User: How does this starting minibinder sit on its target, a bacterial L-threonylcarbamoyladenylate synthase?

Target: MSDQIYIYPTDTVWGIGANINSWKAQEKIKAIKKSSADRPMSVLFPGTSMLKEYVDYPSNWDSLFDLEITFLIPIGWCKREIPSWITKGPYLGIRCFRNDEIDSIREVENAPITSTSLNLAGGDPIITCEDATSFLENAAPTAEMINLQVHKMSGMSSTIVKVEEKDIYEIIRSGTNLEKIKRALGLPAT

Starting design: QSFERVFPVTTPYERNPDDGKDSENGIRTIYKIIFKDDGQTYVIVTTIDLKTKTKTIEIFKKQ

Backbone model:
Amino acid sequence: MSDQIYIYPTDTVWGIGANINSWKAQEKIKAIKKSSADRPMSVLFPGTSMLKEYVDYPSNWDSLFDLEITFLIPIGWCKREIPSWITKGPYLGIRCFRNDEIDSIREVENAPITSTSLNLAGGDPIITCEDATSFLENAAPTAEMINLQVHKMSGMSSTIVKVEEKDIYEIIRSGTNLEKIKRALGLPAT
Amino acid sequence: QSFERVFPVTTPYERNPDDGKDSENGIRTIYKIIFKDDGQTYVIVTTIDLKTKTKTIEIFKKQ
Repeated sequence: MSDQIYIYPTDTVWGIGANINSWKAQEKIKAIKKSSADRPMSVLFPGTSMLKEYVDYPSNWDSLFDLEITFLIPIGWCKREIPSWITKGPYLGIRCFRNDEIDSIREVENAPITSTSLNLAGGDPIITCEDATSFLENAAPTAEMINLQVHKMSGMSSTIVKVEEKDIYEIIRSGTNLEKIKRALGLPAT
Repeated sequence: QSFERVFPVTTPYERNPDDGKDSENGIRTIYKIIFKDDGQTYVIVTTIDLKTKTKTIEIFKKQ
């Protein structure tokens, strides 16, 4: 089990995270971000094959994950144990996204990683390699920053969809792709 | 992809203490999809407005 902290690019903003099985890494990330809340973090699954090992979810979601969506799913949908320090209640936040950087983390860790924005708590999101490097040097010098290509990031928060049970959805946070997500889930437009 | 709004009903809503945690600007919007045996699809949209203390239930039929 690795305690390595990673700084990695995503479709939205630069992220920071670690193997879900490392309690120590999660505590270090909270310290780095100066997070004062005991807030659950979302879990990033690098690709749907790994997600399907952990979670039993509707197959039509596979085409939705490129819409910058976070699902809050009932923890009872998990086929494998998610450590208790990751979850803080009956729901688990999930992202499913891959790029070359995230794939390289998957090859080393062979586990889902935590996913949160690369910033101090309450700070502005980081969307450039230059700002991510500055954050690494100033706040998280033991992290491994992985950057293998130029990334275009939306700079927006993901849309958060809470799923109480199959076919019952609540929009918790509106992102840039809200109407596309609603259409793909079979929901009427705003 | 298109929906026909069948009928809205608005009633008074007594605030639950946890509503603020799930609201976006004082509004909660909850969708329930219903698949009928005859192939028709309906979506029940429940909108809770914490400021006006009302609940609106709208039923949409998929066209």

Expert: All structures and binding outcomes here come from computation, not experiment. The binder's second strand pairs with a target strand, with backbone hydrogen bonds from binder Thr29, Tyr31 and Ile33 to target Ile171, Tyr169 and Asp167. Binder Phe3, Tyr31, Ile33, Val43 and Phe60 gather around target Leu187 and Pro188, while binder Asp22, Glu24 and Arg28 make polar contacts. Throughout, residues numbered above 160 are the target's, and the rest are the binder's.

User: What does D22N+F35Y do?

Expert: It is predicted to bind more tightly and becomes the best design so far. Asp22, in the binder's helix, forms a salt bridge with Lys162 but lies near the likewise negative Glu170. Neutral Asn22 hydrogen-bonds to Lys162 and still touches Ile172. Relief of repulsion may help, though the mutations aren't separated. Position 35 only grazes Asp167 either way.

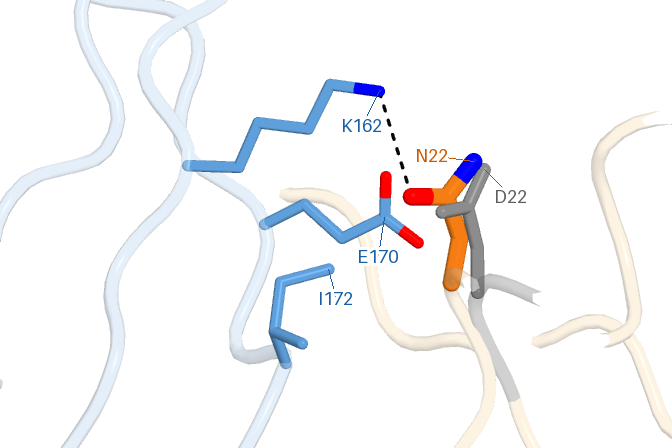
D22N beside Lys162, Glu170 and Ile172, with the old side chain gray, the new one orange and target residues blue. In every panel, a dashed line is a polar contact in that particular model; the text follows the consensus of the predictions, so the two can differ.

User: Building on that, what about F3L+K32I?

Expert: This variant scores below the best design so far. Leu3, on the first strand, still meets Leu187 and Pro188, and Ile32 rests against Ile168 as lysine does. However, Thr29 loses its backbone bond to Ile171, and Arg28 nears the similarly charged Lys162, suggesting a disturbed strand pairing.

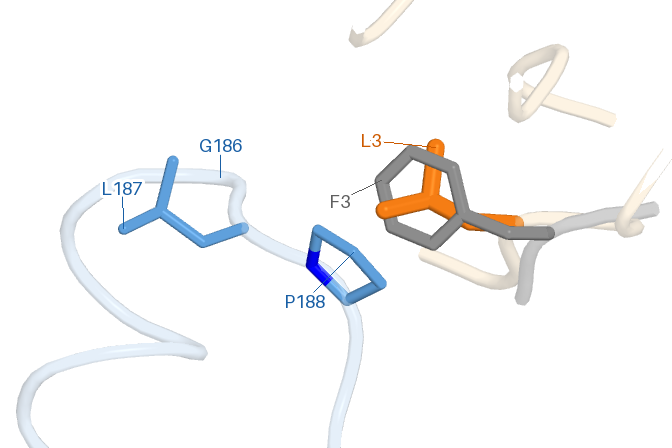
F3L with target Gly186, Leu187 and Pro188.

User: And F3P+F60I?

Expert: The pair is predicted to diminish binding. Pro3 gives up phenylalanine's hold on Leu187 and Pro188, although Ile60, on the fourth strand, still reaches Pro188. Removing both rings probably thins the hydrophobic cover, and proline generally suits strands poorly.

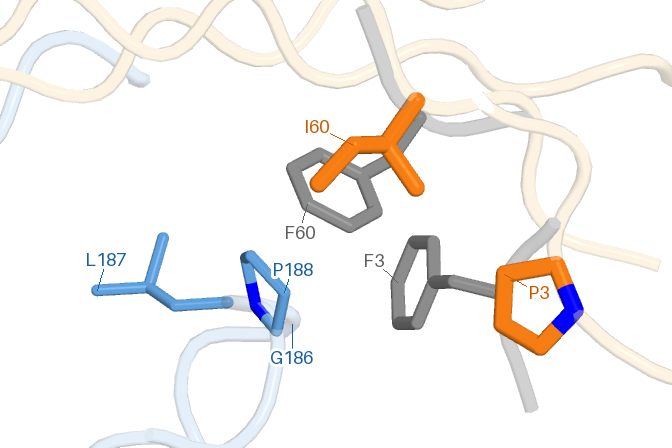
F3P+F60I with target Gly186, Leu187 and Pro188.

User: How does S23N+I30A fare?

Expert: It underperforms badly in silico. Loop residue 23 loses its faint touch on Ile172. Ala30 still contacts Glu170, but offers less surface and favors strands less than isoleucine, which may loosen the pairing strand. Asn22 also loses its bond to Lys162, and Tyr31 its packing against Lys182.

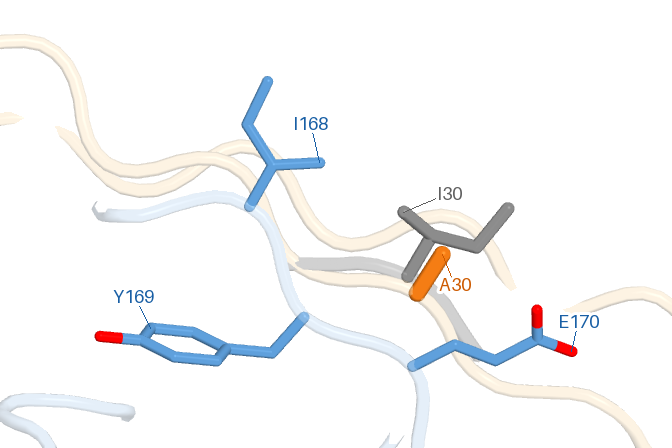
I30A with target Ile168, Tyr169 and Glu170.

User: What happens with E24K+R28K?

Expert: It is predicted to bind more weakly. Glu24, in a loop, lies against Arg173 and hydrogen-bonds to Ser174; Lys24 does neither, perhaps repelled by the arginine. Lys28 hardly reaches Glu170, so Arg28's salt bridge goes, and Asn22 loses its contacts too.

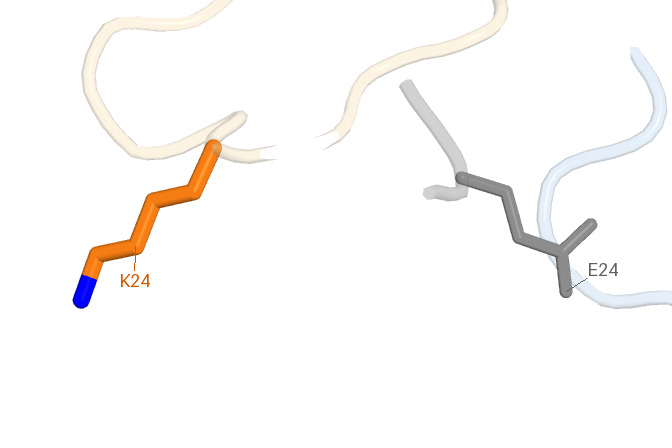
E24K, with the old binder laid onto the new pose.

User: What about Y31W+V43M?

Expert: It scores below the best design so far. Trp31 keeps the backbone bond to Tyr169 but loses tyrosine's hydrogen bond to Lys182. Met43, on the third strand, adds Leu187 to valine's contact with Pro188, yet Phe3 lets go of both. The larger side chains may crowd it out.

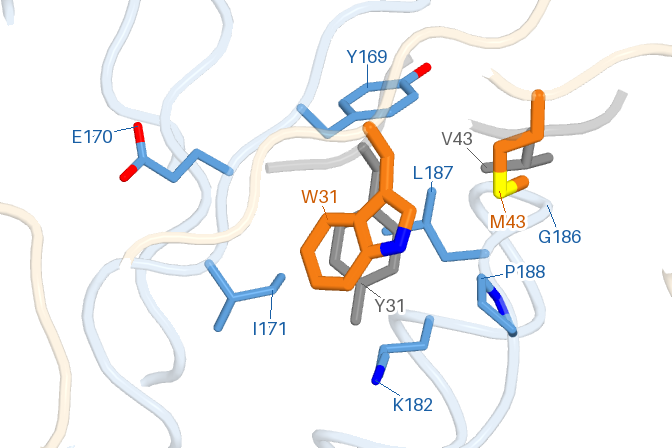
Y31W+V43M with target residues including Tyr169, Lys182, Leu187 and Pro188.

User: And K36A+I59V?

Expert: Predicted binding is essentially unchanged, and neither mutation is kept. These strand positions make no lasting contact with the target before or after, which probably explains the tolerance.

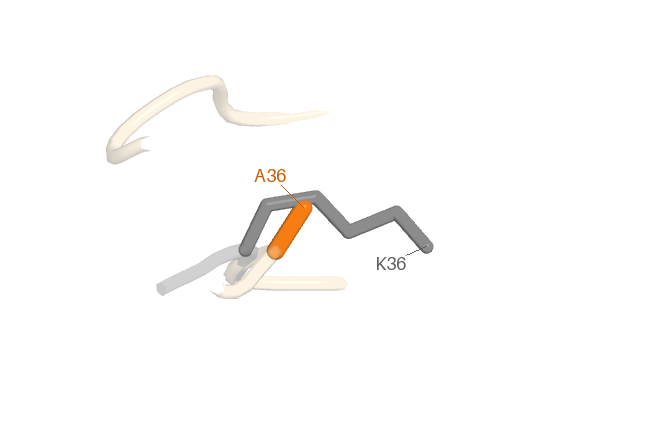
K36A, with no target residue near enough to draw.

User: What does K32W+F60K do?

Expert: It is predicted to diminish binding sharply. No reliable pose emerges, so the new contacts are unknown. A bulky ring replaces Lys32 beside Ile168, and a charge replaces Phe60 against nonpolar Pro188; either could be responsible.

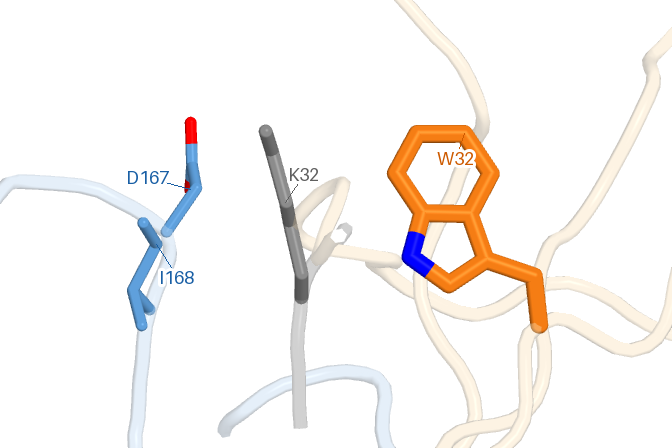
K32W near target Asp167 and Ile168, with the variant laid onto the earlier design's pose.

User: How about P8E+F60Y?

Expert: This variant outperforms the best design so far in silico and takes its place. Tyr60 rests on Pro188 just as phenylalanine does, and aromatic rings generally stack well on proline. Position 8 stays off the target, so these contacts don't explain the gain. Replacing proline might steady the first strand, but neither mutation is tested alone.

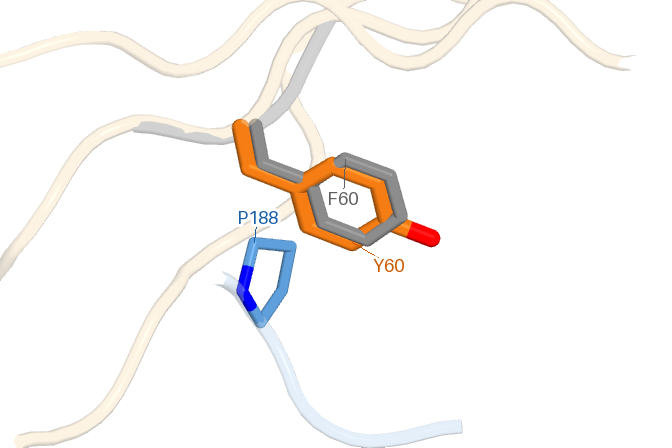
F60Y with target Pro188.

User: With those carried forward, what about S23I+T29K?

Expert: Weaker binding is predicted. Ile23 loses serine's light contact with Ile172, while Lys29 preserves the backbone bond to Ile171. Arg28 moves near Lys162, which might be unfavorable, but the cause is unclear.

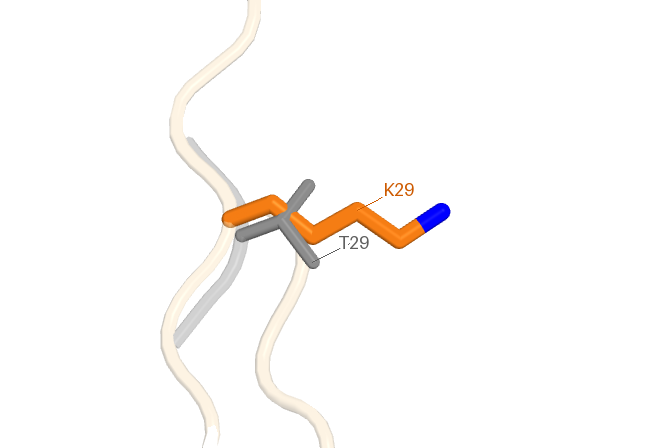
T29K, with no target residue near enough to draw.

User: And E24Q+I34V?

Expert: It scores about level and isn't adopted. Gln24 packs less against Ser174 but retains the hydrogen bonds to it and the contact with Arg173, so the negative charge appears dispensable. Position 34 stays clear of the target.

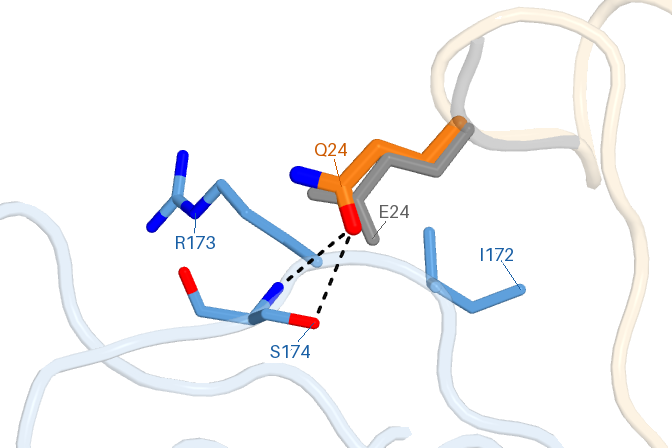
E24Q with target Ile172, Arg173 and Ser174.

User: What about E24Q+I59T?

Expert: Again, predicted binding hardly moves, and the best design so far stands. Gln24 makes the same bonds to Ser174, and neither isoleucine nor threonine at 59 engages the target. This supports the idea that position 24 contributes through hydrogen bonding.

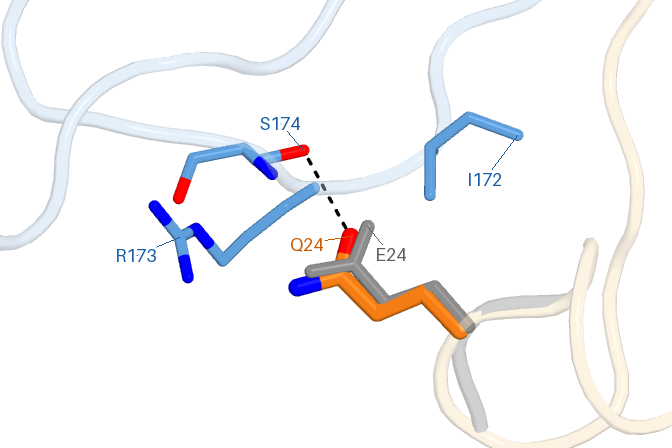
E24Q in this variant, beside target Ile172, Arg173 and Ser174.

User: How does Y31F+Y35W fare?

Expert: It scores far below the best design so far, with no trustworthy pose. Tyr31 nestles among Ile171, Lys182, Leu187 and Pro188 and hydrogen-bonds to Lys182. Phenylalanine lacks its hydroxyl, a plausible cause given that Trp31 also loses this bond. Still, tryptophan replacing Tyr35, which only brushes Asp167, could contribute.

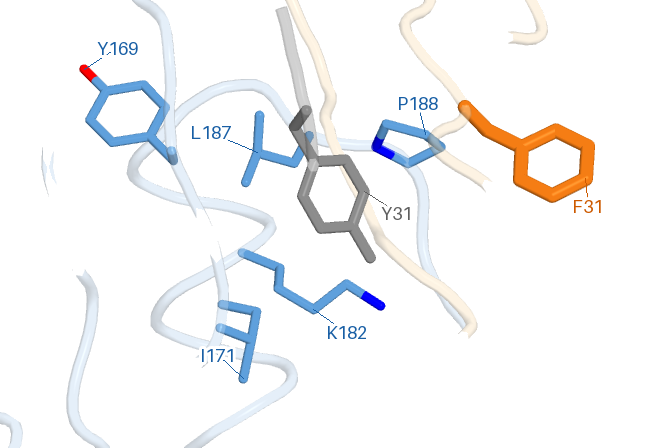
Y31F near target Tyr169, Ile171, Lys182, Leu187 and Pro188, with the variant laid onto the earlier design's pose.

User: What happens with F3L+R28Q?

Expert: The combination underperforms in silico. Gln28 trades the salt bridge with Glu170 for a neutral hydrogen bond, and Asn22 also bonds to Glu170. Leu3 keeps Leu187 and Pro188, but Thr29 loses its backbone bond to Ile171. That happens in both F3L variants, hinting that the phenylalanine helps position the strands.

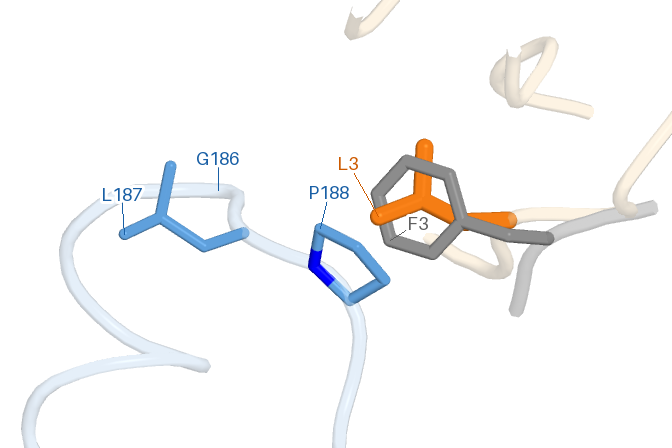
F3L in this variant, beside target Gly186, Leu187 and Pro188.

User: And N22L+I33N?

Expert: It is predicted to bind much more weakly. Leu22 loses asparagine's contact with Ile172. Asn33 keeps the backbone bond to Asp167 and adds a hydrogen bond to Leu185's backbone, but abandons Leu187; a polar group probably suits that greasy surface poorly. Glu24 also stops packing against Arg173 and Ser174.

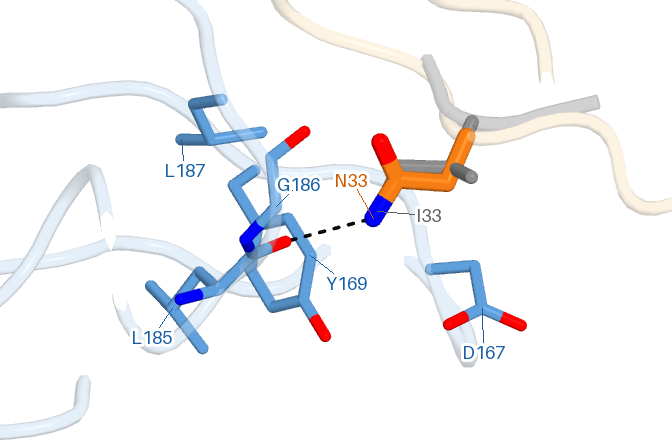
I33N with target Asp167, Tyr169, Leu185, Gly186 and Leu187.

User: What about F3I+K32I?

Expert: It underperforms by a wide margin in silico, and no dependable pose shows what replaces Phe3's contacts with Leu187 and Pro188 or Lys32's with Ile168. Since F3L+K32I retains a pose, isoleucine may fit position 3 worse than leucine, although the two variants derive from different parent designs.

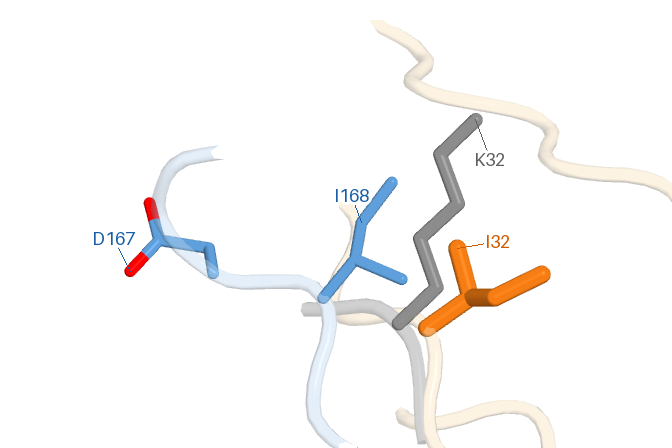
K32I with target Asp167 and Ile168.

User: Which design is best overall, and what does this target want?

Expert: The best carries P8E+D22N+F35Y+F60Y. It is predicted to bind more tightly than the start, with a confidently modelled interface.

Final design: QSFERVFEVTTPYERNPDDGKNSENGIRTIYKIIYKDDGQTYVIVTTIDLKTKTKTIEIYKKQ

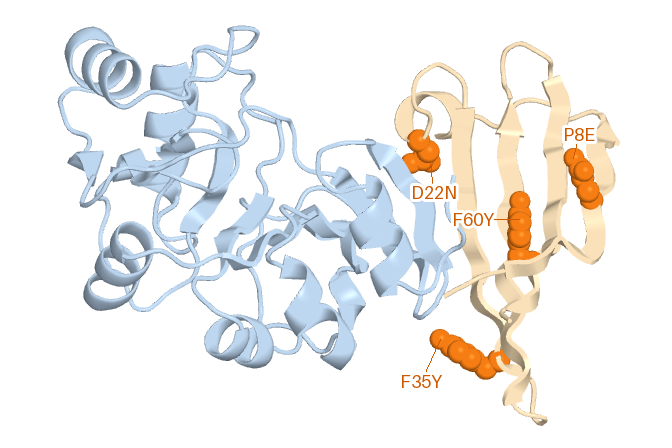
The final complex, with the target pale blue, the binder pale orange and side chains that differ from the start as orange spheres.

Because mutations come in pairs, single-position preferences remain inferences. The predictions favor an intact strand pairing from binder Thr29, Tyr31 and Ile33 to target Ile171, Tyr169 and Asp167, with Ile30 and Lys32 retained alongside. Around target Leu187 and Pro188, they favor a snug hydrophobic cluster: Phe3, Ile33, Val43, an aromatic ring at 60, and Tyr31, which also hydrogen-bonds to Lys182.

On the polar side, they favor Arg28 opposite Glu170, neutral Asn22 by Ile172, and glutamate or glutamine at 24 to bond with Ser174. Positions 34, 36 and 59 tolerate the changes tried. The changes to avoid, judging by the predictions, are removing or enlarging the cluster's rings, putting asparagine at 33 or lysine at 60 or 24, shrinking Ile30, and giving up Arg28's salt bridge.